# Minibinder substitutions against a Strongyloidea BolA-like protein

The starting design, a 93-residue minibinder, sat with its second strand paired to a strand of the target, a BolA-like protein from Strongyloidea. Neighbouring binder strands lay across a helical face of the target.

Target sequence: MGTYSMLSVRFRLSFLTTRFCSTKTPAELRMTQLLKDKIAGVTDVEVNDVSSGCGSMYSVFVESTSFKGLSKVAQHKMITGILKDEIKDMHGLSITTKVPK

Starting binder sequence: QYILFIHLSKKGQPTYFFFKGKGKEIPGYDPFPIEAKDKKEAKEKAIEKAKEIAKEKKLKNVEMDFDEDNNLLFLEDLDNKDLYIIVVKKLNQ

The two are predicted to dock like this:
């Protein structure tokens, strides 16, 4: 005979409609559009505020055919140059670049 | 008074840039104080430090470039795809 212990069962009915708003912040949207506009051959861009909306820390991912044959230096400098005005207000930034298959 | 903050981004990892930190510490970056009167001299010394790293690590094929707008020096080891980031930062006195 098993005895069940109800330690702390919290049932979650549903918070799916309000848990995560998929709406990007204006800063995320602006930087996304800047990268799409300034980098030729973009196939994917993702900009995320990783400071819980405080605007101090961002993660940037860019996939572009224009990165083919470029050094990591050239790829990174292109991105930091495009975002120079936004970087002034950041504490930190992570950059990931990818060449599409 | 300037500090060079030096970080190595290994192949296969995101490149982390830290532009502001508490006091004289930036997580994941090694501080290297330098004496420089202005940004031009600080840039020159950052370039000298990057050349020293390349010699010390015996890097055979490198690419170096400087982002003037953000005061960032990039040094890539083209053989291993490792990227050194040097942030040139003026101390607030």
């Amino acid at each position: 005979m098993g005895t069940y212990s109800m330690l702390s069962v919290r049932f979650r009915l549903s918070f799916l409609t309000t848990r995560f708003c998929s709406t990007k912040t204006p800063a995320e949207l602006r930087m996304t559009q800047l990268l799409k506009d300034k980098i030729a051959g973009v196939t994917d861009v993702e900009v995320n505020d990783v400071s819980s909306g405080c605007g101090s820390m961002y993660s940037v991912f860019v996939e572009s055919t224009s990165f083919k044959g470029l050094s990591k230096v050239a790829q990174h400098k292109m991105i930091t140059g495009i975002l120079k005005d936004e970087i002034k207000d950041m504490h930190g930034l992570s950059i990931t670049t990818k060449v599409p298959k | 008074q300037y500090i060079l903050f030096i970080h190595l981004s290994k192949k296969g990892q995101p490149t982390y840039f830290f532009f502001k930190g508490k006091g004289k510490e930036i997580p994941g970056y090694d501080p290297f104080p330098i004496e420089a009167k202005d940004k031009k001299e600080a840039k020159e010394k950052a370039i000298e430090k990057a050349k020293e790293i390349a010699k010390e690590k015996k890097l055979k094929n490198v690419e170096m470039d400087f982002d003037e707008d953000n005061n960032l020096l990039f040094l890539e080891d083209l053989d291993n795809k490792d990227l050194y980031i040097i942030v040139v930062k003026k101390l607030n006195q």

All structures and binding effects described here came from computational prediction, not laboratory measurement. Target residues are always labelled as such, and all others belong to the binder.

Thr15, Phe17, Phe19 and Lys20 made backbone hydrogen bonds with target Ile95, Leu93 and His91. Leu72, Phe74 and Leu83 covered the helical face between target Lys72 and Thr80, while Asp65 and Asp69 formed salt bridges with target Lys77 and Lys84, respectively. Each design was built on and compared with the template, meaning the best design up to that point.

Design 1. The predicted affinity of p.Thr15Val/p.Glu76Gln came out ahead of the starting design. Valine removed a hydroxyl from strand 2, and contacts with target His76 and Ile95 gave way to a backbone hydrogen bond with target Ser94. Gln76, on strand 5, shed a negative charge but kept hydrogen bonds to the backbone of target Lys72 and Val73. Tyr16 gained packing against target Val50, Met57 and Leu93. Neither substitution could be credited alone, and both entered the template.

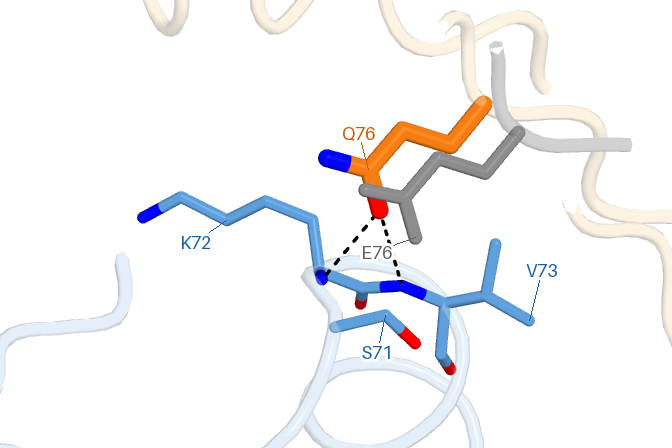
The p.Glu76Gln site, with the old side chain gray, the new one orange, and target Ser71, Lys72 and Val73 blue. Dashes in these pictures mark polar contacts in a single prediction; a bond that most other predictions lack is treated as absent in the text.

Design 2. Variant p.Phe17Ile/p.Gly21Pro was predicted to be affinity-lowering and was dropped. Ile17 preserved the backbone pairing with target Leu93 but lost the ring's packing against target Leu93 and Ile95. Loop position 21 had no lasting target contact as either residue, although proline may have restricted the loop's shape.

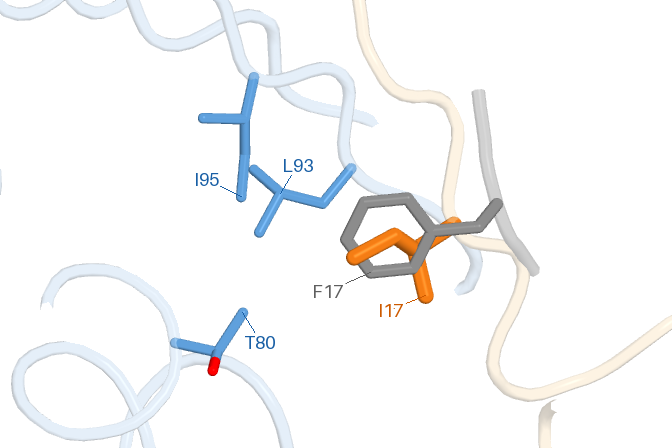
The p.Phe17Ile site beside target Thr80, Leu93 and Ile95.

Design 3. The computed verdict on p.Tyr16Gln/p.Phe17Ile/p.Lys20Ala was reduced binding, so the template stayed. Gln16 only grazed the target where tyrosine had packed broadly, Ile17 again kept just its backbone bond, and Ala20 lost the hydrogen bonds to target Lys88 and His91. Shrinking three nearby side chains together probably left this edge too thinly packed.

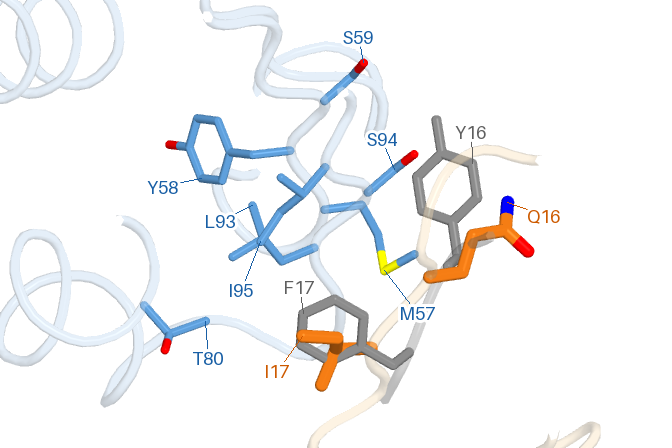
The p.Tyr16Gln and p.Phe17Ile sites near target Met57, Leu93, Ser94 and Ile95.

Design 4. For p.Tyr16Met/p.Phe66Tyr/p.Leu83Ala, the binding prediction was strongly unfavorable, and none was kept. Met16 packed only against target Ser94, and Ala83, on strand 6, lost leucine's contact with target His76. Gln76 also lost its bonds to the target backbone, while Tyr66 retained the backbone bond to target Lys77. Reduced nonpolar coverage was a plausible cause.

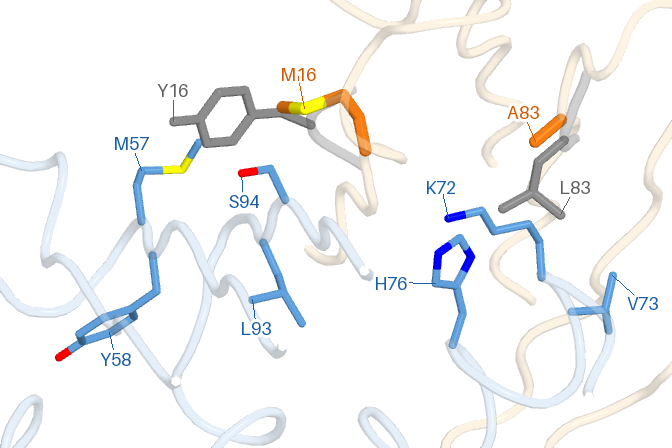
The p.Tyr16Met and p.Leu83Ala sites with target Met57, Lys72, His76 and Ser94.

Design 5. With p.Phe19Trp/p.Lys20Arg/p.Leu75Tyr in the binder, modelled binding worsened, and the template stood. The bulkier Trp19 kept most of phenylalanine's loop contacts but lost target Met90. Arg20 bonded to the backbone of target Met90 instead of target Lys88, and Tyr75, on strand 5, lost a faint contact with target Val73. The contacts did not single out a cause.

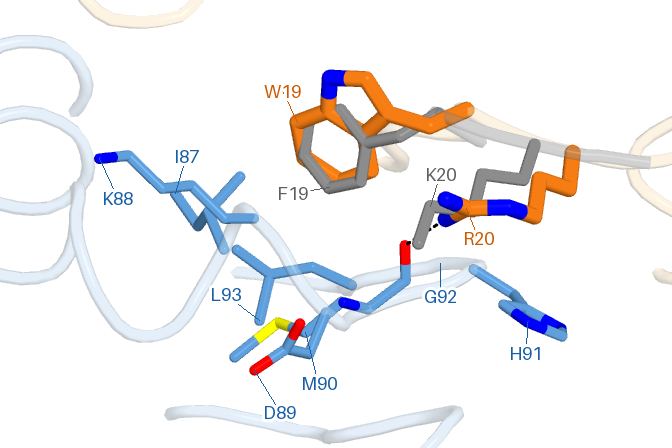
The p.Phe19Trp and p.Lys20Arg sites along target Ile87 to Leu93.

Design 6. The predicted affinity of p.Phe19Val/p.Asp69Ser came out far behind the template, and the pair was discarded. The binder could not be placed reliably, so new contacts were unknown. Phe19 had rested against target Ile87, Met90, Gly92 and Leu93, and Asp69 had paired with target Lys84. Small valine and uncharged serine presumably weakened both loop attachments at once.

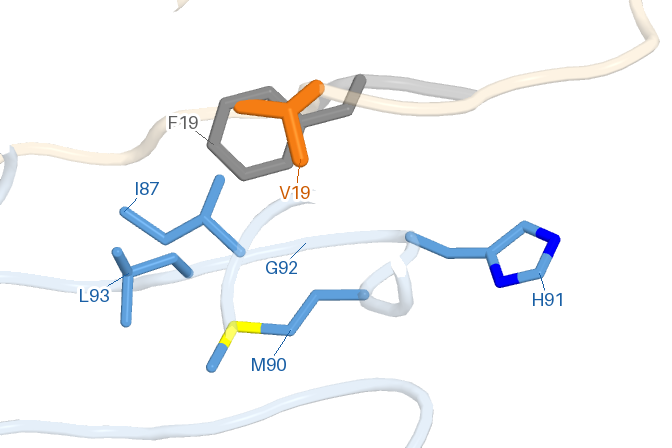
The p.Phe19Val site with target Ile87, Met90, His91 and Leu93.

Design 7. Variant p.Tyr16Ile/p.Phe74Glu was predicted to be sharply affinity-lowering and was not retained. Ile16 scarcely reached the target strand. On strand 5, Phe74 had spanned target Val73, His76 and Lys77, whereas glutamate touched only the histidine, adding a hydrogen bond. Neighbouring bonds to target Lys77 and Thr80 disappeared, suggesting that a charge was a poor replacement for the broad nonpolar ring.

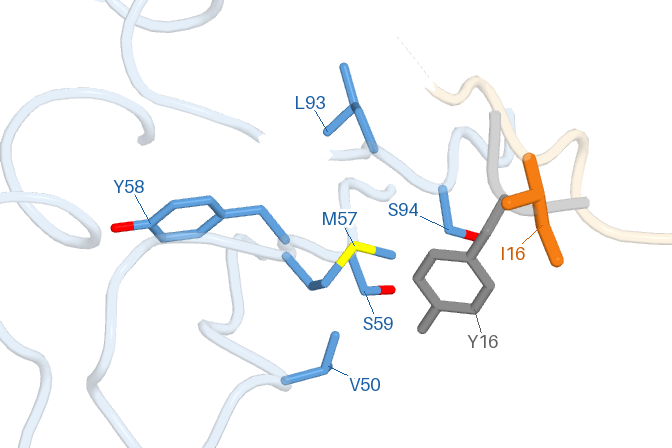
The p.Tyr16Ile site near target Val50, Met57, Leu93 and Ser94.

Design 8. The computed verdict on p.Val15Leu/p.Asn70Gln/p.Phe74Val was greatly reduced binding, leaving the template in place. No dependable bound arrangement emerged. Val15 had bonded to target Ser94, and loop residue Asn70 to the backbone of target Thr80. Lengthening both while shrinking Phe74 may have spoiled the fit against strand and helix.

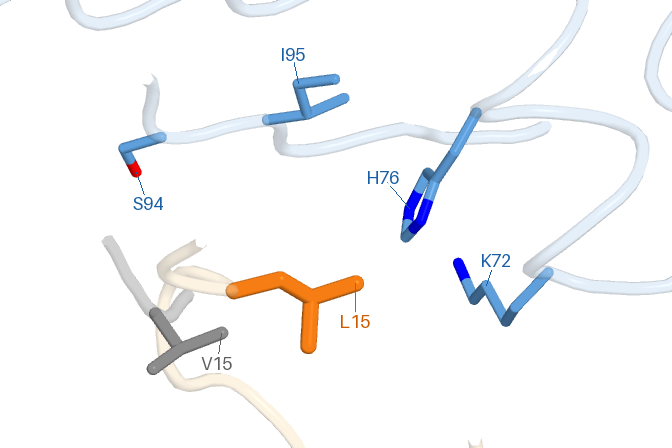
The p.Val15Leu site with target Lys72, His76, Ser94 and Ile95.

Design 9. For p.Lys20Ala/p.Leu72Ile/p.Leu83Met, the binding prediction was favorable. Ala20 gave up lysine's bond to target Lys88 but held the backbone pairing with target His91, and Ile72, on strand 5, still covered target Thr80. Flexible Met83 lay against target Lys72 and Val73, whereas leucine had met target His76. Val15 gained contacts with target His76 and Ile95, and Phe17 with target Thr80, although Tyr16 lost packing. Better seating on the helix may have explained the gain, and all three substitutions entered the template together.

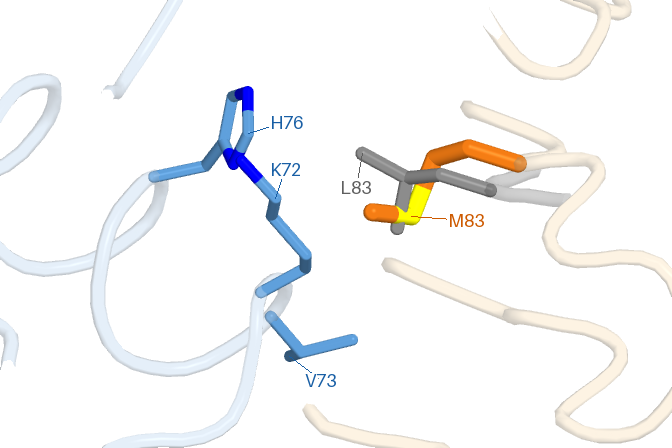
The p.Leu83Met site beside target Lys72, Val73 and His76.

Design 10. With p.Glu25Lys/p.Phe32Val in the binder, modelled binding worsened, and neither was kept. Loop position 25 and position 32 on strand 3 made no stable target contact before or after. Phe19 and Ala20 nevertheless lost packing along target His91 to Leu93, so the charge reversal or the missing ring may have acted indirectly through the binder's fold.

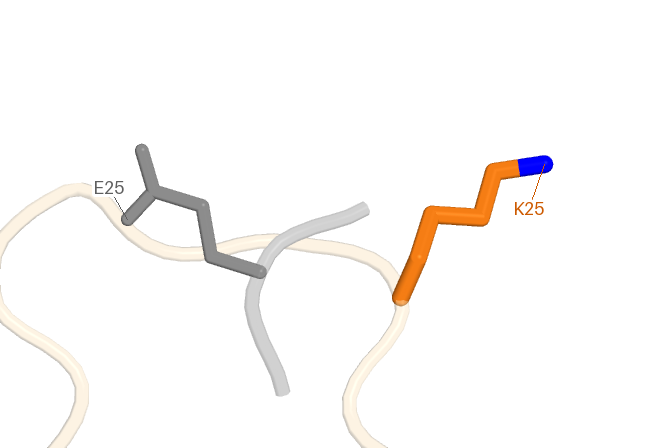
The p.Glu25Lys site, with the old binder overlaid on the new pose and no target residue near enough to draw.

Design 11. The predicted affinity of p.Tyr16Gln/p.Phe17Ile/p.Asn80Ser came out about even with the template, which was retained. Gln16 exchanged packing against target Ser94 for a hydrogen bond, Ile17 kept only its backbone pairing, and loop position 80 stayed off the target. Unlike the earlier template in design 3, this one appeared to tolerate losing both rings.

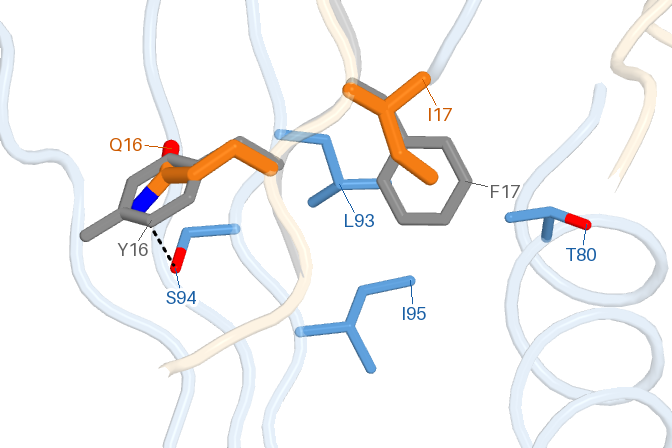
The p.Tyr16Gln and p.Phe17Ile sites with target Thr80, Leu93, Ser94 and Ile95.

Design 12. Variant p.Phe19Tyr/p.Gln76Glu was predicted to be strongly affinity-lowering and was dropped. Tyr19 lost its backbone bond and all packing except against target His91, and Val15 came unpaired from target Ile95. Glu76 bonded to the backbone of target Lys72 and Val73, which Gln76 only brushed in this template. The added hydroxyl probably suited the nonpolar site poorly, though the restored charge may also have mattered.

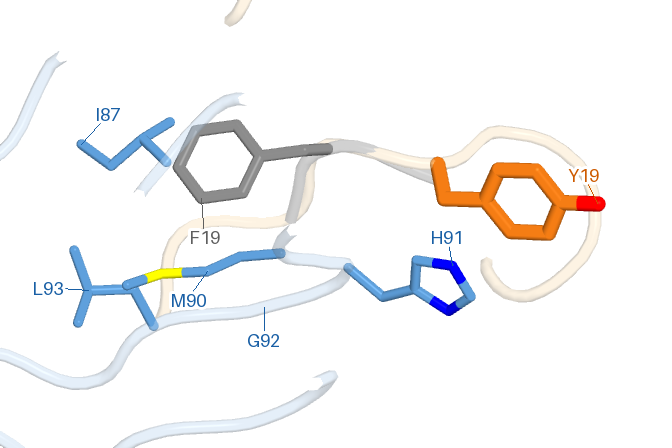
The p.Phe19Tyr site among target Ile87, Met90, His91 and Leu93.

Design 13. The computed verdict on p.Tyr16Gln/p.Lys51Arg was essentially unchanged binding, and the template stayed. Gln16 maintained packing against target Ser94 and added a hydrogen bond, as an amide beside serine readily can. Position 51, in helix 1, remained outside the interface. As in design 11, the ring at position 16 seemed dispensable.

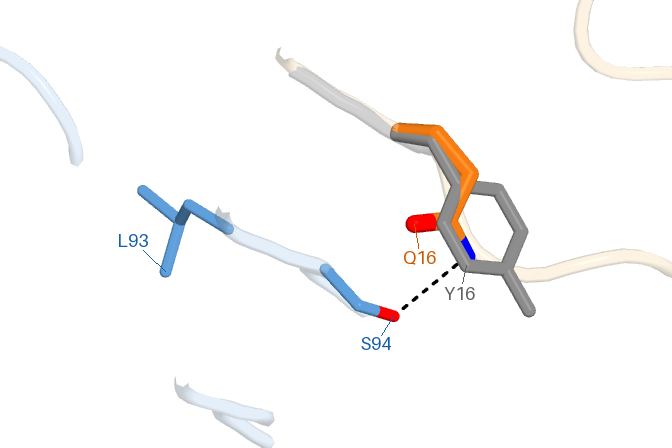
The p.Tyr16Gln site next to target Leu93 and Ser94.

Design 14. For p.Phe19Thr/p.Gln76Arg, the binding prediction was unfavorable, and the pair was set aside. Small, polar Thr19 hydrogen-bonded to target His91 but lost all the ring's packing, while Arg76 lay against target Lys72 and Val73. Val15 lost its pairing and Tyr16 moved to target His76 and Thr80, suggesting that strand 2 had slipped without Phe19.

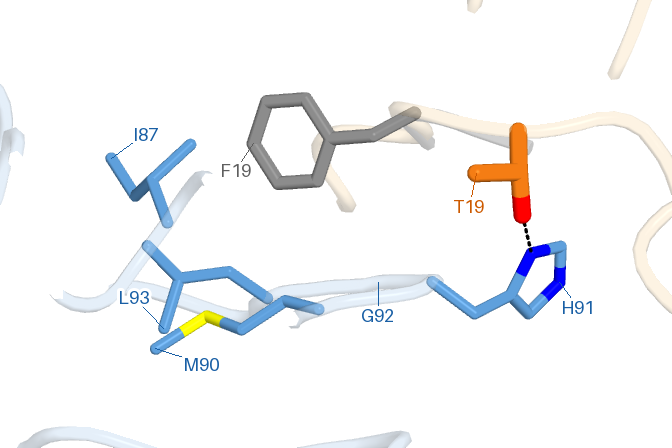
The p.Phe19Thr site with target Ile87, Met90, His91 and Leu93.

Design 15. With p.His7Met/p.Lys89Arg in the binder, modelled binding held about steady, and neither was adopted. Position 7, on strand 1, had no persistent target contact in either form. Arg89, on strand 6, conserved the positive charge and just reached target Ile87, leaving the interface much as before.

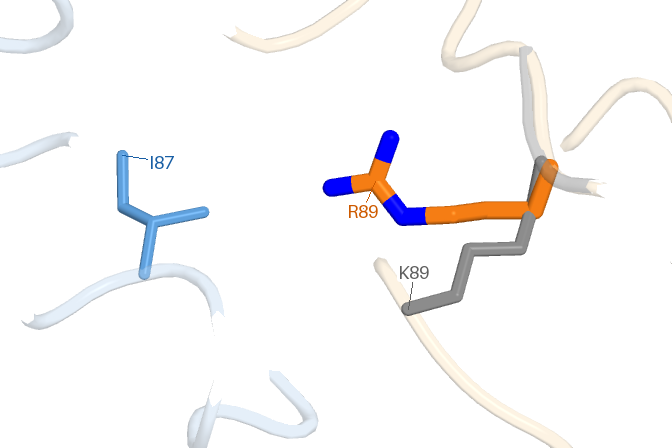
The p.Lys89Arg site near target Ile87.

Design 16. The predicted affinity of p.Phe17Ile/p.Val87Ala came out roughly level, so the template stood. Ile17 lost packing against target Thr80, Leu93 and Ile95 but preserved its backbone bond, and position 87, on strand 6, stayed clear of the target. Isoleucine favors strands, and maintaining the pairing was perhaps enough in this template.

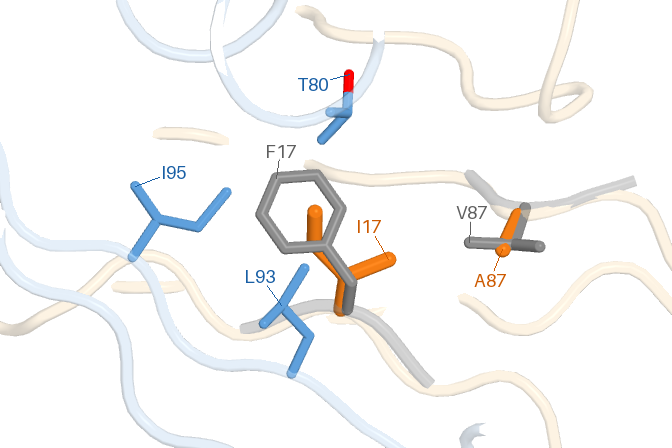
The p.Phe17Ile and p.Val87Ala sites, with target Thr80, Leu93 and Ile95.

Design 17. Variant p.Phe66Gln/p.Ile72Glu was predicted to be severely affinity-lowering and was discarded. Its placement on the target was too uncertain to assign contacts. Ile72 had covered target Thr80, where glutamate would probably have buried a charge. Phe66, on strand 4, had bonded to target Lys77 through its backbone, so any role of its ring was likely within the binder.

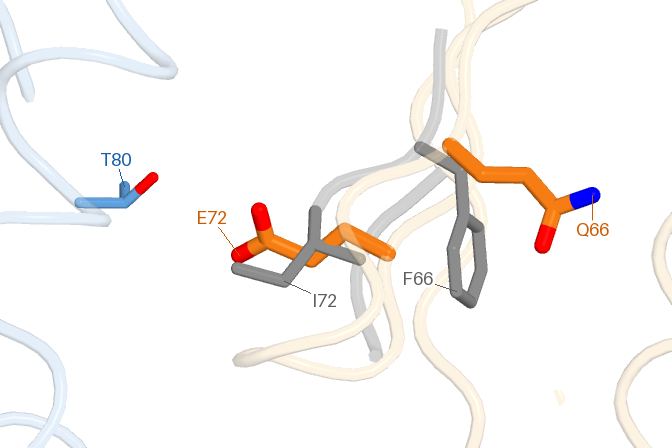
The p.Phe66Gln and p.Ile72Glu sites with target Thr80.

Design 18. The computed verdict on p.Phe66Leu/p.Gln76Thr was reduced binding, and neither was carried forward. Leu66 kept the backbone bond to target Lys77, and the shorter Thr76 only skimmed target Val73. Glu63 lost its hydrogen bond to target Ser71 and its packing against target Val73, hinting that this end of the sheet had loosened.

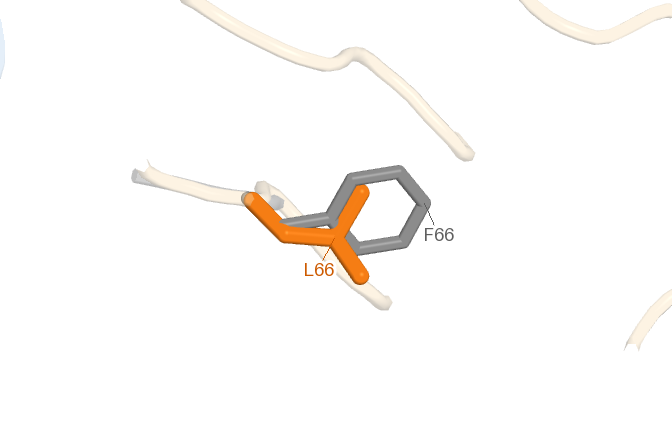
The p.Phe66Leu site, with no target residue close enough to draw.

The best design overall was design 9, carrying p.Thr15Val/p.Lys20Ala/p.Leu72Ile/p.Glu76Gln/p.Leu83Met relative to the start. It was predicted to bind far better than the starting design, with a confidently modelled interface.

Final binder sequence: QYILFIHLSKKGQPVYFFFAGKGKEIPGYDPFPIEAKDKKEAKEKAIEKAKEIAKEKKLKNVEMDFDEDNNILFLQDLDNKDMYIIVVKKLNQ

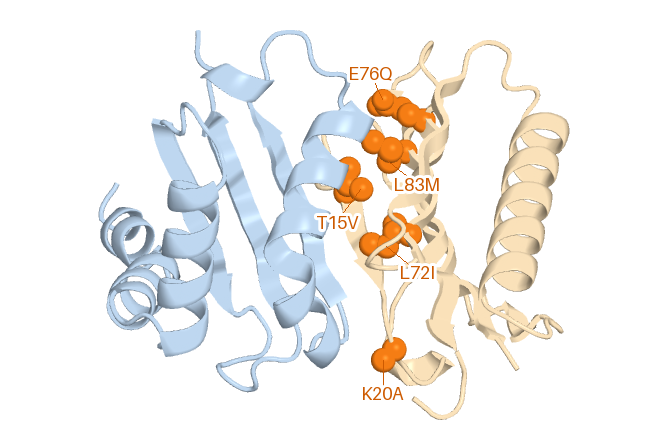
The whole final complex, with the target pale blue, the binder pale orange and side chains that differ from the start as orange spheres.

The predictions favored a binder that paired its backbone with the target strand and covered the adjacent helix with nonpolar side chains. Val15, Phe17, Phe19 and Ala20 supplied the pairing. Phenylalanine was preferred at position 19, against target Ile87, Met90 and Leu93: every design with a larger, smaller or more polar residue there fared worse, although each also carried other substitutions. On the helix, the favored set was Ile72, aromatic Phe74 and Met83, with neutral Gln76 alongside. Around them, Asp65 and Asp69 paired with target Lys77 and Lys84, Glu63 bonded to target Ser71, and Asp67 and Asn70 bonded to target Thr80, though none of these was tested alone.

In the final template, the predictions tolerated glutamine at position 16 and isoleucine at position 17. They disfavored designs that put glutamate at position 72 or 74, cut back the side chain at position 74 or 83, removed the charge at position 69 or replaced Phe66, with the caution that each of these changes was seen only in combination.